Client: My target is L-methionine sulfoximine/L-methionine sulfone acetyltransferase from Pseudomonas paraeruginosa: MSASIRDAGVADLPGILAIYNDAVGNTTAIWNETPVDLANRQAWFDARARQGYPILVASDAAGEVLGYASYGDWRPFEGFRGTVEHSVYVRDDQRGKGLGVQLLQALIERARAQGLHVMVAAIESGNAASIGLHRRLGFEISGQMPQVGQKFGRWLDLTFMQLNLDPTRSAP

My starting design is a 67-residue minibinder: SDEGLSPEAKARRRLHAAIRAKLRGIMGTLLRRADASRSDEERAALIDEAQYHHNILMGVDRFFAKL

Modelled complex:
């Protein structure tokens, strides 16, 4: 096992940027089509730190970023404060090695330790592998929204899944 | 794995890795300095310089992918 999972530092941002822009250019995981720059990822990093939300990286012994994960606010209103939405990305040449599961599991543990109640996943509906992976980790489908996005000249459907992080379910 | 690679192919992989490590080190230093800076102008300049090295690394990666 050559990868480890840890909190990101700013020195990880070039690796994070490369993974993000590959997803922008080559997948339906991110519904933007324009690549971003380091200033963009620095601003994102700063925002997560201010919110007290983690950024996790999977890295090899040489320090290369193989994947990353984070969560942010689900919606900006106070009533949603116990609910976050996650993102998990794995570098193209590292897919199929279980890193996505490891990152998401670590992220779930951080969300539980932080006292969060629900984690939301928003998945392009054609991504059966991701939907299946989330289901194995306890996420359940909460809704489907056809044609709410577009990329590569076609409409995209969105599947929402959610995980109850705190099974006691008493409102604070 | 490197098993079965010619000595020349192994040398290319080592050179590529060394160049990546150097560029990552330069970018890491610049970004840590930007993070520590109290000046918005200095932060922006350091981030721009890191972006320049990132662009070089992308070009280096494309070059080695063609070999």
């Amino acid at each position: 096992m050559s990868a480890s999972i840890r909190d990101a530092g700013v020195a990880d941002l070039p690796g994070i940027l490369a993974i993000y822009n590959d997803a922008v250019g080559n997948t339906t995981a991110i519904w933007n089509e324009t690549p971003v720059d380091l200033a963009n990822r620095q601003a994102w990093f700063d925002a997560r730190a201010r919110q007290g939300y983690p950024i996790l990286v999977a890295s090899d012994a040489a320090g290369e970023v193989l994947g990353y994960a984070s969560y942010g606010d689900w919606r900006p209103f106070e009533g949603f404060r116990g609910t976050v939405e996650h993102s998990v990305y794995v570098r193209d040449d590292q897919r199929g090695k279980g890193l996505g599961v490891q990152l998401l599991q670590a992220l779930i543990e951080r969300a539980r330790a932080q006292g969060l109640h629900v984690m939301v996943a928003a998945i392009e509906s054609g991504n059966a592998a991701s939907i299946g992976l989330h289901r194995r980790l306890g996420f359940e489908i909460s809704g489907q929204m056809p044609q709410v996005g577009q990329k590569f000249g076609r409409w995209l459907d969105l599947t929402f899944m959610q995980l109850n992080l705190d099974p006691t379910r008493s409102a604070p | 794995s490197d098993e079965g690679l010619s000595p020349e192919a192994k040398a290319r992989r080592r050179l590529h890795a060394a160049i990546r490590a150097k560029l990552r080190g330069i970018m890491g230093t610049l970004l840590r300095r930007a993070d520590a800076s109290r000046s918005d102008e200095e932060r922006a300049a350091l981030i721009d310089e890191a972006q320049y090295h990132h662009n070089i690394l992308m070009g280096v990666d494309r070059f080695f992918a063609k070999l």

How does it sit on the target?

Consultant: The model cannot place it reliably. All structures and binding effects here are computed estimates, untested by experiment.

Client: The first trial is Gly28Met + Leu31Tyr, in the binder's first helix. What happens?

Consultant: By the score, it is just as poor. With both side chains enlarged, there is still no dependable placement, so the start remains the working design.

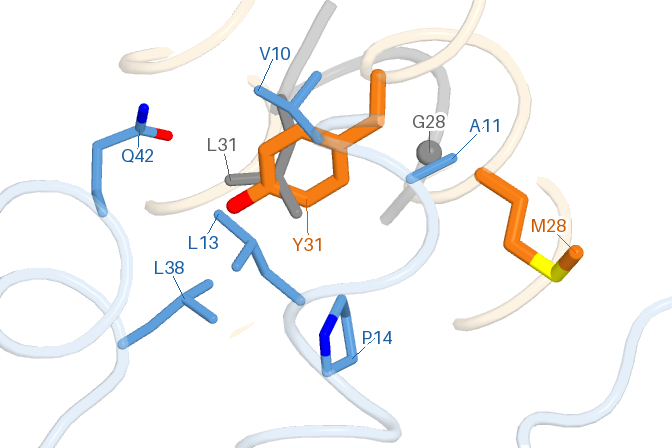
Gly28Met + Leu31Tyr is shown with old side chains in gray, new ones in orange, and target residues, including Val10, Ala11 and Pro14, in blue. Only one of the repeated predictions is pictured each time, with dashes for its possible hydrogen bonds; the text counts only contacts that most of the models share.

Client: What about His54Phe, in the second helix?

Consultant: A large predicted gain. The binder now has a defined position, with Phe54 against the target's Pro14, Leu17 and Ala18. That nonpolar patch on a helix probably suits a hydrophobic side chain better than polar histidine. The working design takes Phe54.

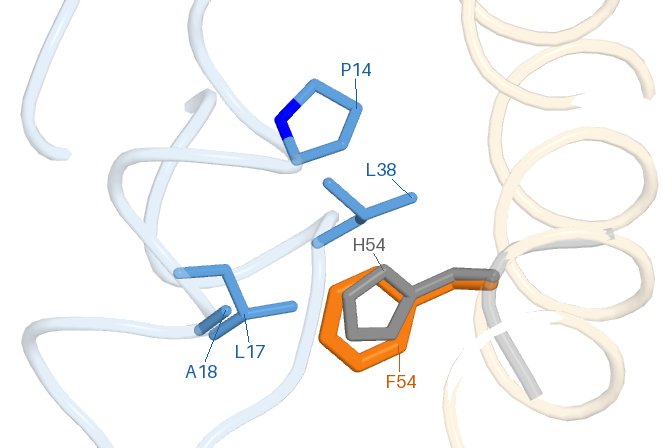
His54Phe is shown with target Pro14, Leu17, Ala18 and Leu38.

Client: And Gly28Trp + Leu31Tyr?

Consultant: That is far less likely to bind, by the model. Gly28 grazes the target's Ala11, and Leu31 rests against its Val10 and Pro14; with the substitutions, placement becomes uncertain. The aromatic rings may crowd this close approach, though neither can be blamed separately. Both are dropped.

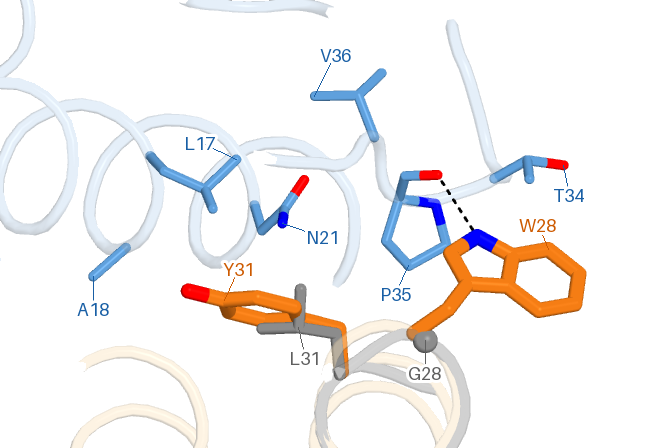
Gly28Trp + Leu31Tyr is shown with target Leu17, Ala18 and Asn21, the old binder overlaid on the new pose.

Client: What does Arg24Lys do in the first helix?

Consultant: It is inferior by the score, so Arg24 stays. Arginine forms a salt bridge with target Glu64 and a hydrogen bond to the backbone of target Ala62. Lysine keeps both and adds a bond to the neighboring Gly63 backbone, so the contacts do not explain the loss.

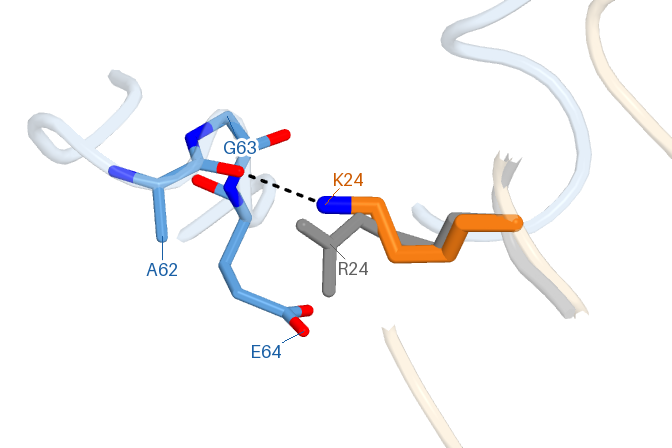
Arg24Lys is shown with target Ala62, Gly63 and Glu64.

Client: And Arg24Val?

Consultant: This is expected to be a much weaker binder and is set aside. Valine keeps no lasting target contact. It has no charge to pair with Glu64 and is presumably too short to reach that target loop.

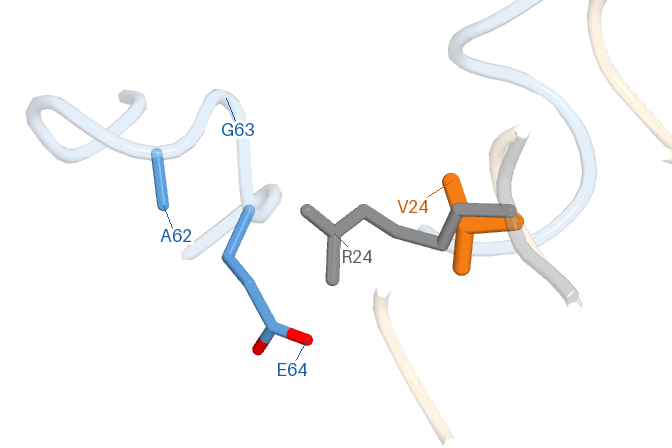
Arg24Val is shown with target Ala62, Gly63 and Glu64.

Client: How does Arg32Glu + Asp35Glu fare, further along that helix?

Consultant: It is superior by the score, and both substitutions join the working design. Position 32 only brushes target Val10 and Ala11, before and after. Glu35 keeps aspartate's contact with Val10 but no longer lies close to the target's negative Asp46. Reduced repulsion may help, although the trial does not separate the two substitutions.

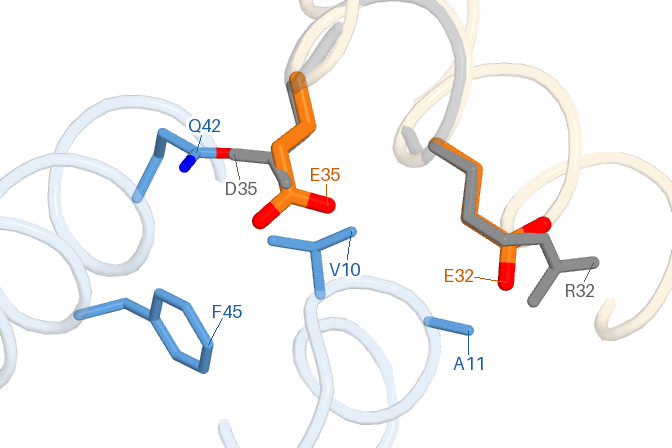
Arg32Glu + Asp35Glu is shown with target Val10, Ala11, Gln42 and Phe45.

Client: What about Arg12Leu + Gly28Ala, both in the first helix?

Consultant: The prediction is essentially unchanged, and neither is kept. Position 12 has no persistent target contact with either residue. Ala28 meets target Ala11 more fully than glycine does, suggesting room for a methyl group. Elsewhere, binder Met58 gains contact with target Ala18, while binder Gln51 loses target Asp37.

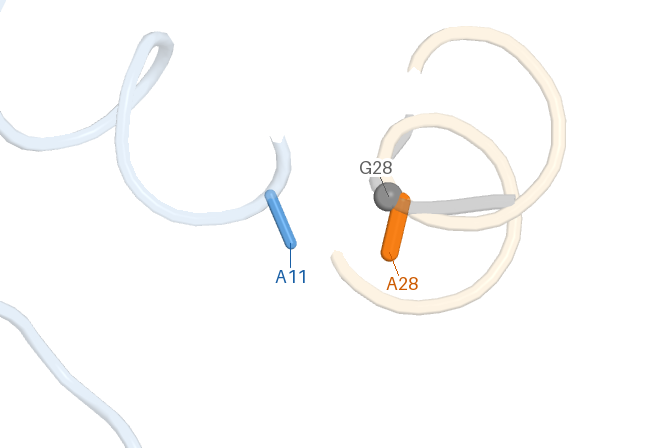
Gly28Ala is shown with target Ala11.

Client: And Arg20Tyr, in the same helix?

Consultant: A large predicted loss, so Arg20 stays. Arginine forms a salt bridge with target Glu64, despite lying near the target's positive Arg91. With tyrosine, the model no longer settles on a placement, which suggests that the charge pairing matters more than the nearby repulsion.

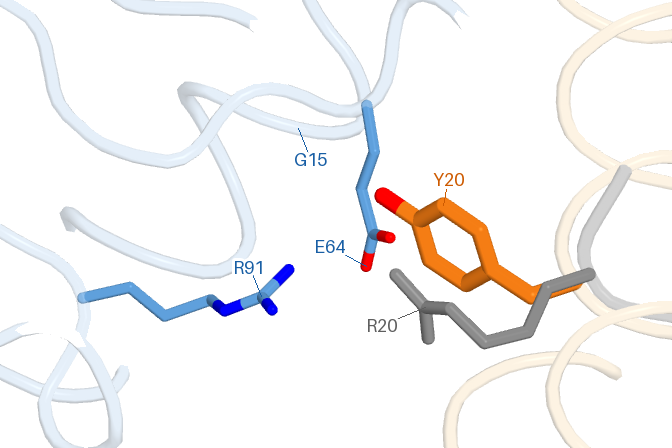
Arg20Tyr is shown with target Gly15, Glu64 and Arg91.

Client: What happens with Phe54Val?

Consultant: It is about level by the score, and Phe54 is retained. Valine holds target Pro14 but gives up Leu17 and Ala18, while binder Leu31 and Gln51 settle against target Leu38, perhaps compensating. Taken with the histidine result, this suggests that nonpolar character matters more here than a ring.

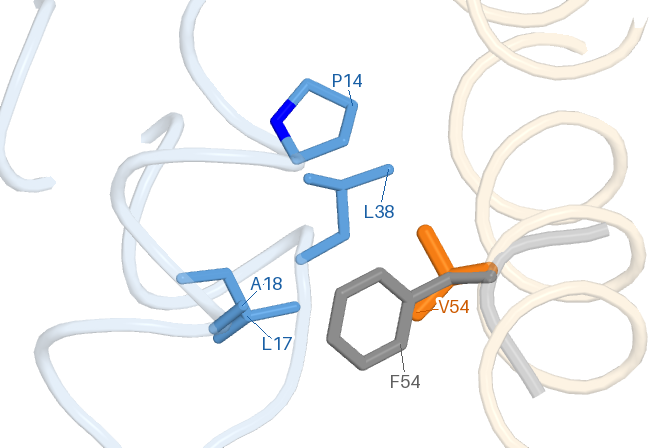
Phe54Val is shown with target Pro14, Leu17, Ala18 and Leu38.

Client: And Ala50Trp, in the second helix?

Consultant: By the model, binding is far less likely, so alanine stays. Ala50 lightly touches target Leu38, whereas the tryptophan variant has no trustworthy placement. There is probably too little room for so large a side chain.

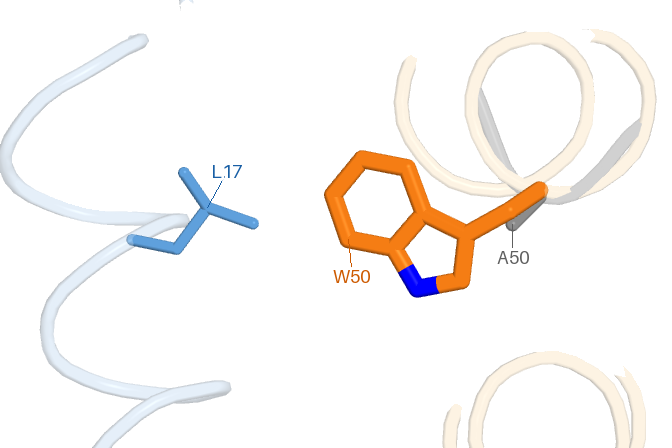
Ala50Trp is shown with target Leu17, the old binder overlaid on the new pose.

Client: What about Arg24Lys + Met58His, one in each helix?

Consultant: The pair is expected to bind more weakly and is dropped. Lysine again keeps the bonds to target Ala62 and Glu64, but lacks arginine's contact with Gly63. His58 loses methionine's faint touch on target Ala18. Since Arg24Lys is also a predicted loss alone, histidine need not be responsible.

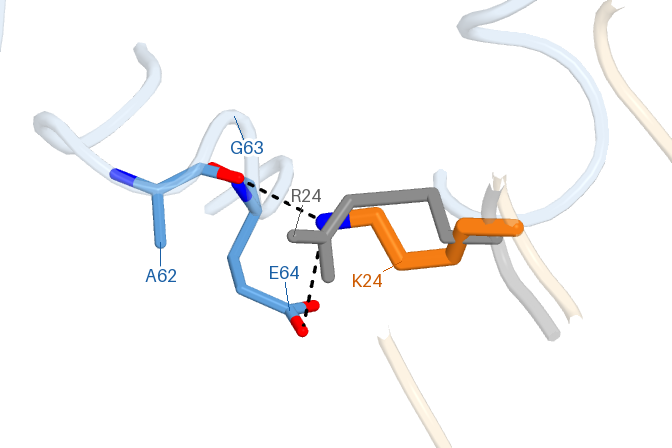
Arg24Lys is shown with target Ala62, Gly63 and Glu64.

Client: How about Glu32Trp + Ala50Val?

Consultant: It is far inferior by the score, and neither is kept. Glu32 only skims target Val10 and Ala11, as Ala50 does Leu38, yet replacing them leaves the binder's position unresolved. Added bulk or valine's lower helix propensity could contribute, but the two substitutions' effects cannot be untangled.

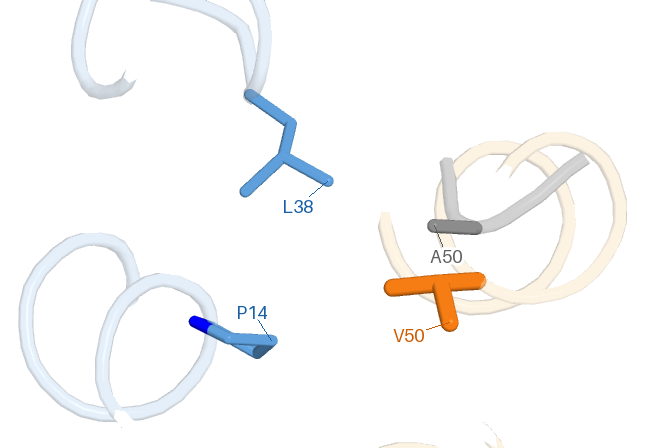
Ala50Val is shown with target Pro14 and Leu38.

Client: And Leu31Phe + Ala50Tyr?

Consultant: The predicted loss is large, so the working design stands. Leu31's fit against target Val10 and Pro14 and Ala50's light contact with Leu38 give way to an unreliable placement. Crowding at position 50 would agree with Ala50Trp, though Phe31 may also contribute.

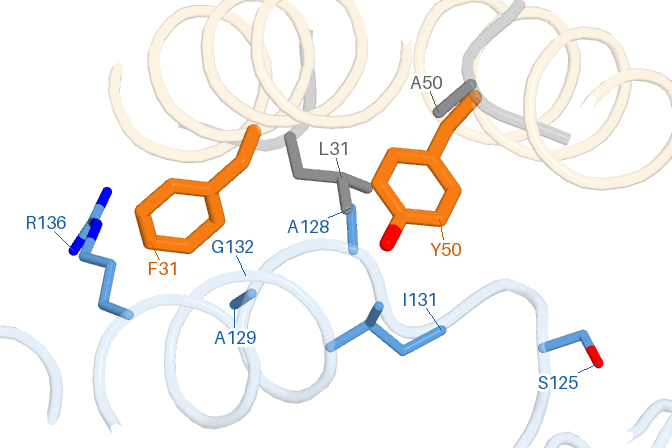
Leu31Phe + Ala50Tyr is shown with target Ala128, Ile131 and Arg136, the old binder overlaid on the new pose.

Client: What does Glu35Gln + His53Tyr do?

Consultant: It is slightly more likely to bind, by the model, and both enter the working design. Gln35 keeps the contact with target Val10 and adds a hydrogen bond to target Gln42. Position 53, in the second helix, makes no consistent target contact either way. The neutral amide is a plausible source of the gain, but it is not tested alone.

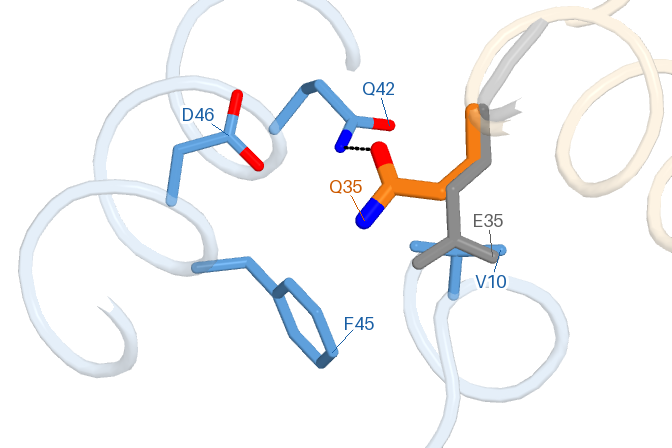
Glu35Gln is shown with target Val10, Gln42, Phe45 and Asp46.

Client: And Arg24Asn + Gly28Val?

Consultant: That is expected to be a weaker binder and is not adopted. Asn24 scarcely reaches target Glu64, losing arginine's salt bridge and backbone hydrogen bond. Val28 nestles against target Ala11, but binder Arg43 loses its salt bridge to target Asp46. The lost polar contacts probably outweigh the added packing.

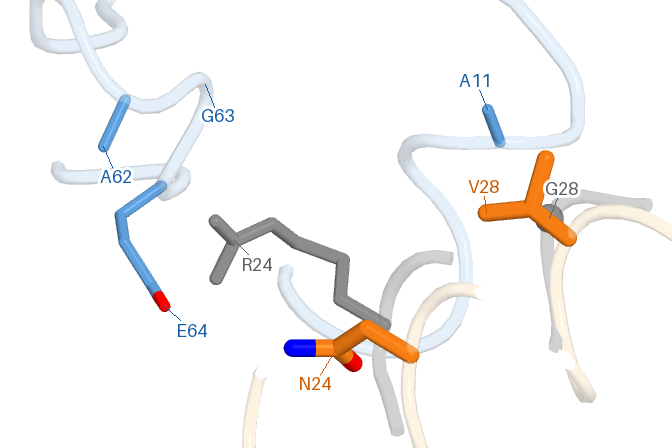
Arg24Asn + Gly28Val is shown with target Ala11, Ala62, Gly63 and Glu64.

Client: Which design is best overall?

Consultant: The one carrying Arg32Glu + Asp35Gln + His53Tyr + His54Phe, which is far superior to the start by the score and has a confidently predicted interface: SDEGLSPEAKARRRLHAAIRAKLRGIMGTLLERAQASRSDEERAALIDEAQYYFNILMGVDRFFAKL

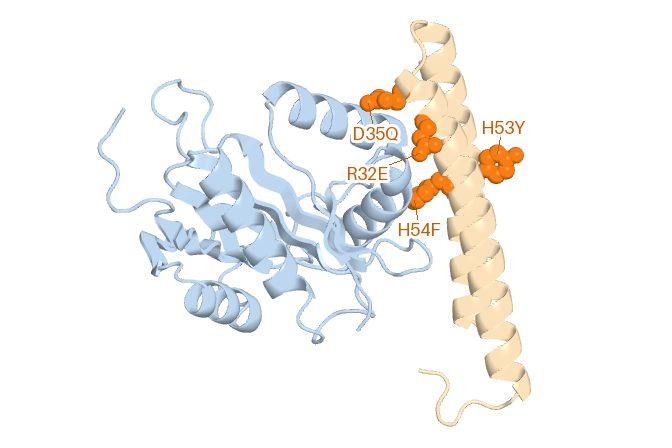
The final complex is shown with the target in pale blue, the binder in pale orange, and side chains that differ from the start as orange spheres.

Client: What does this target want from a binder?

Consultant: The predictions favor nonpolar side chains over the target's Val10, Pro14, Leu17 and Ala18, supplied by binder Met27, Leu31 and Phe54. Valine serves about as well at 54. Binder Ile47 covers the target's Leu38, Ala39 and Gln42.

Around that center, they favor complementary polar groups. Binder Arg20 and Arg24 pair with target Glu64, and Arg43 with target Asp46. Gln51 hydrogen-bonds to the backbone of target Leu38, and Gln35, whose benefit is less certain, to target Gln42.

They argue against replacing Arg20 with tyrosine, replacing Arg24 even with lysine, or leaving histidine at 54. Position 50 is best kept small, and glycine or alanine appears to fit at 28. Aromatic residues at 28, 31 and 32 also look risky, though that evidence comes only from paired substitutions.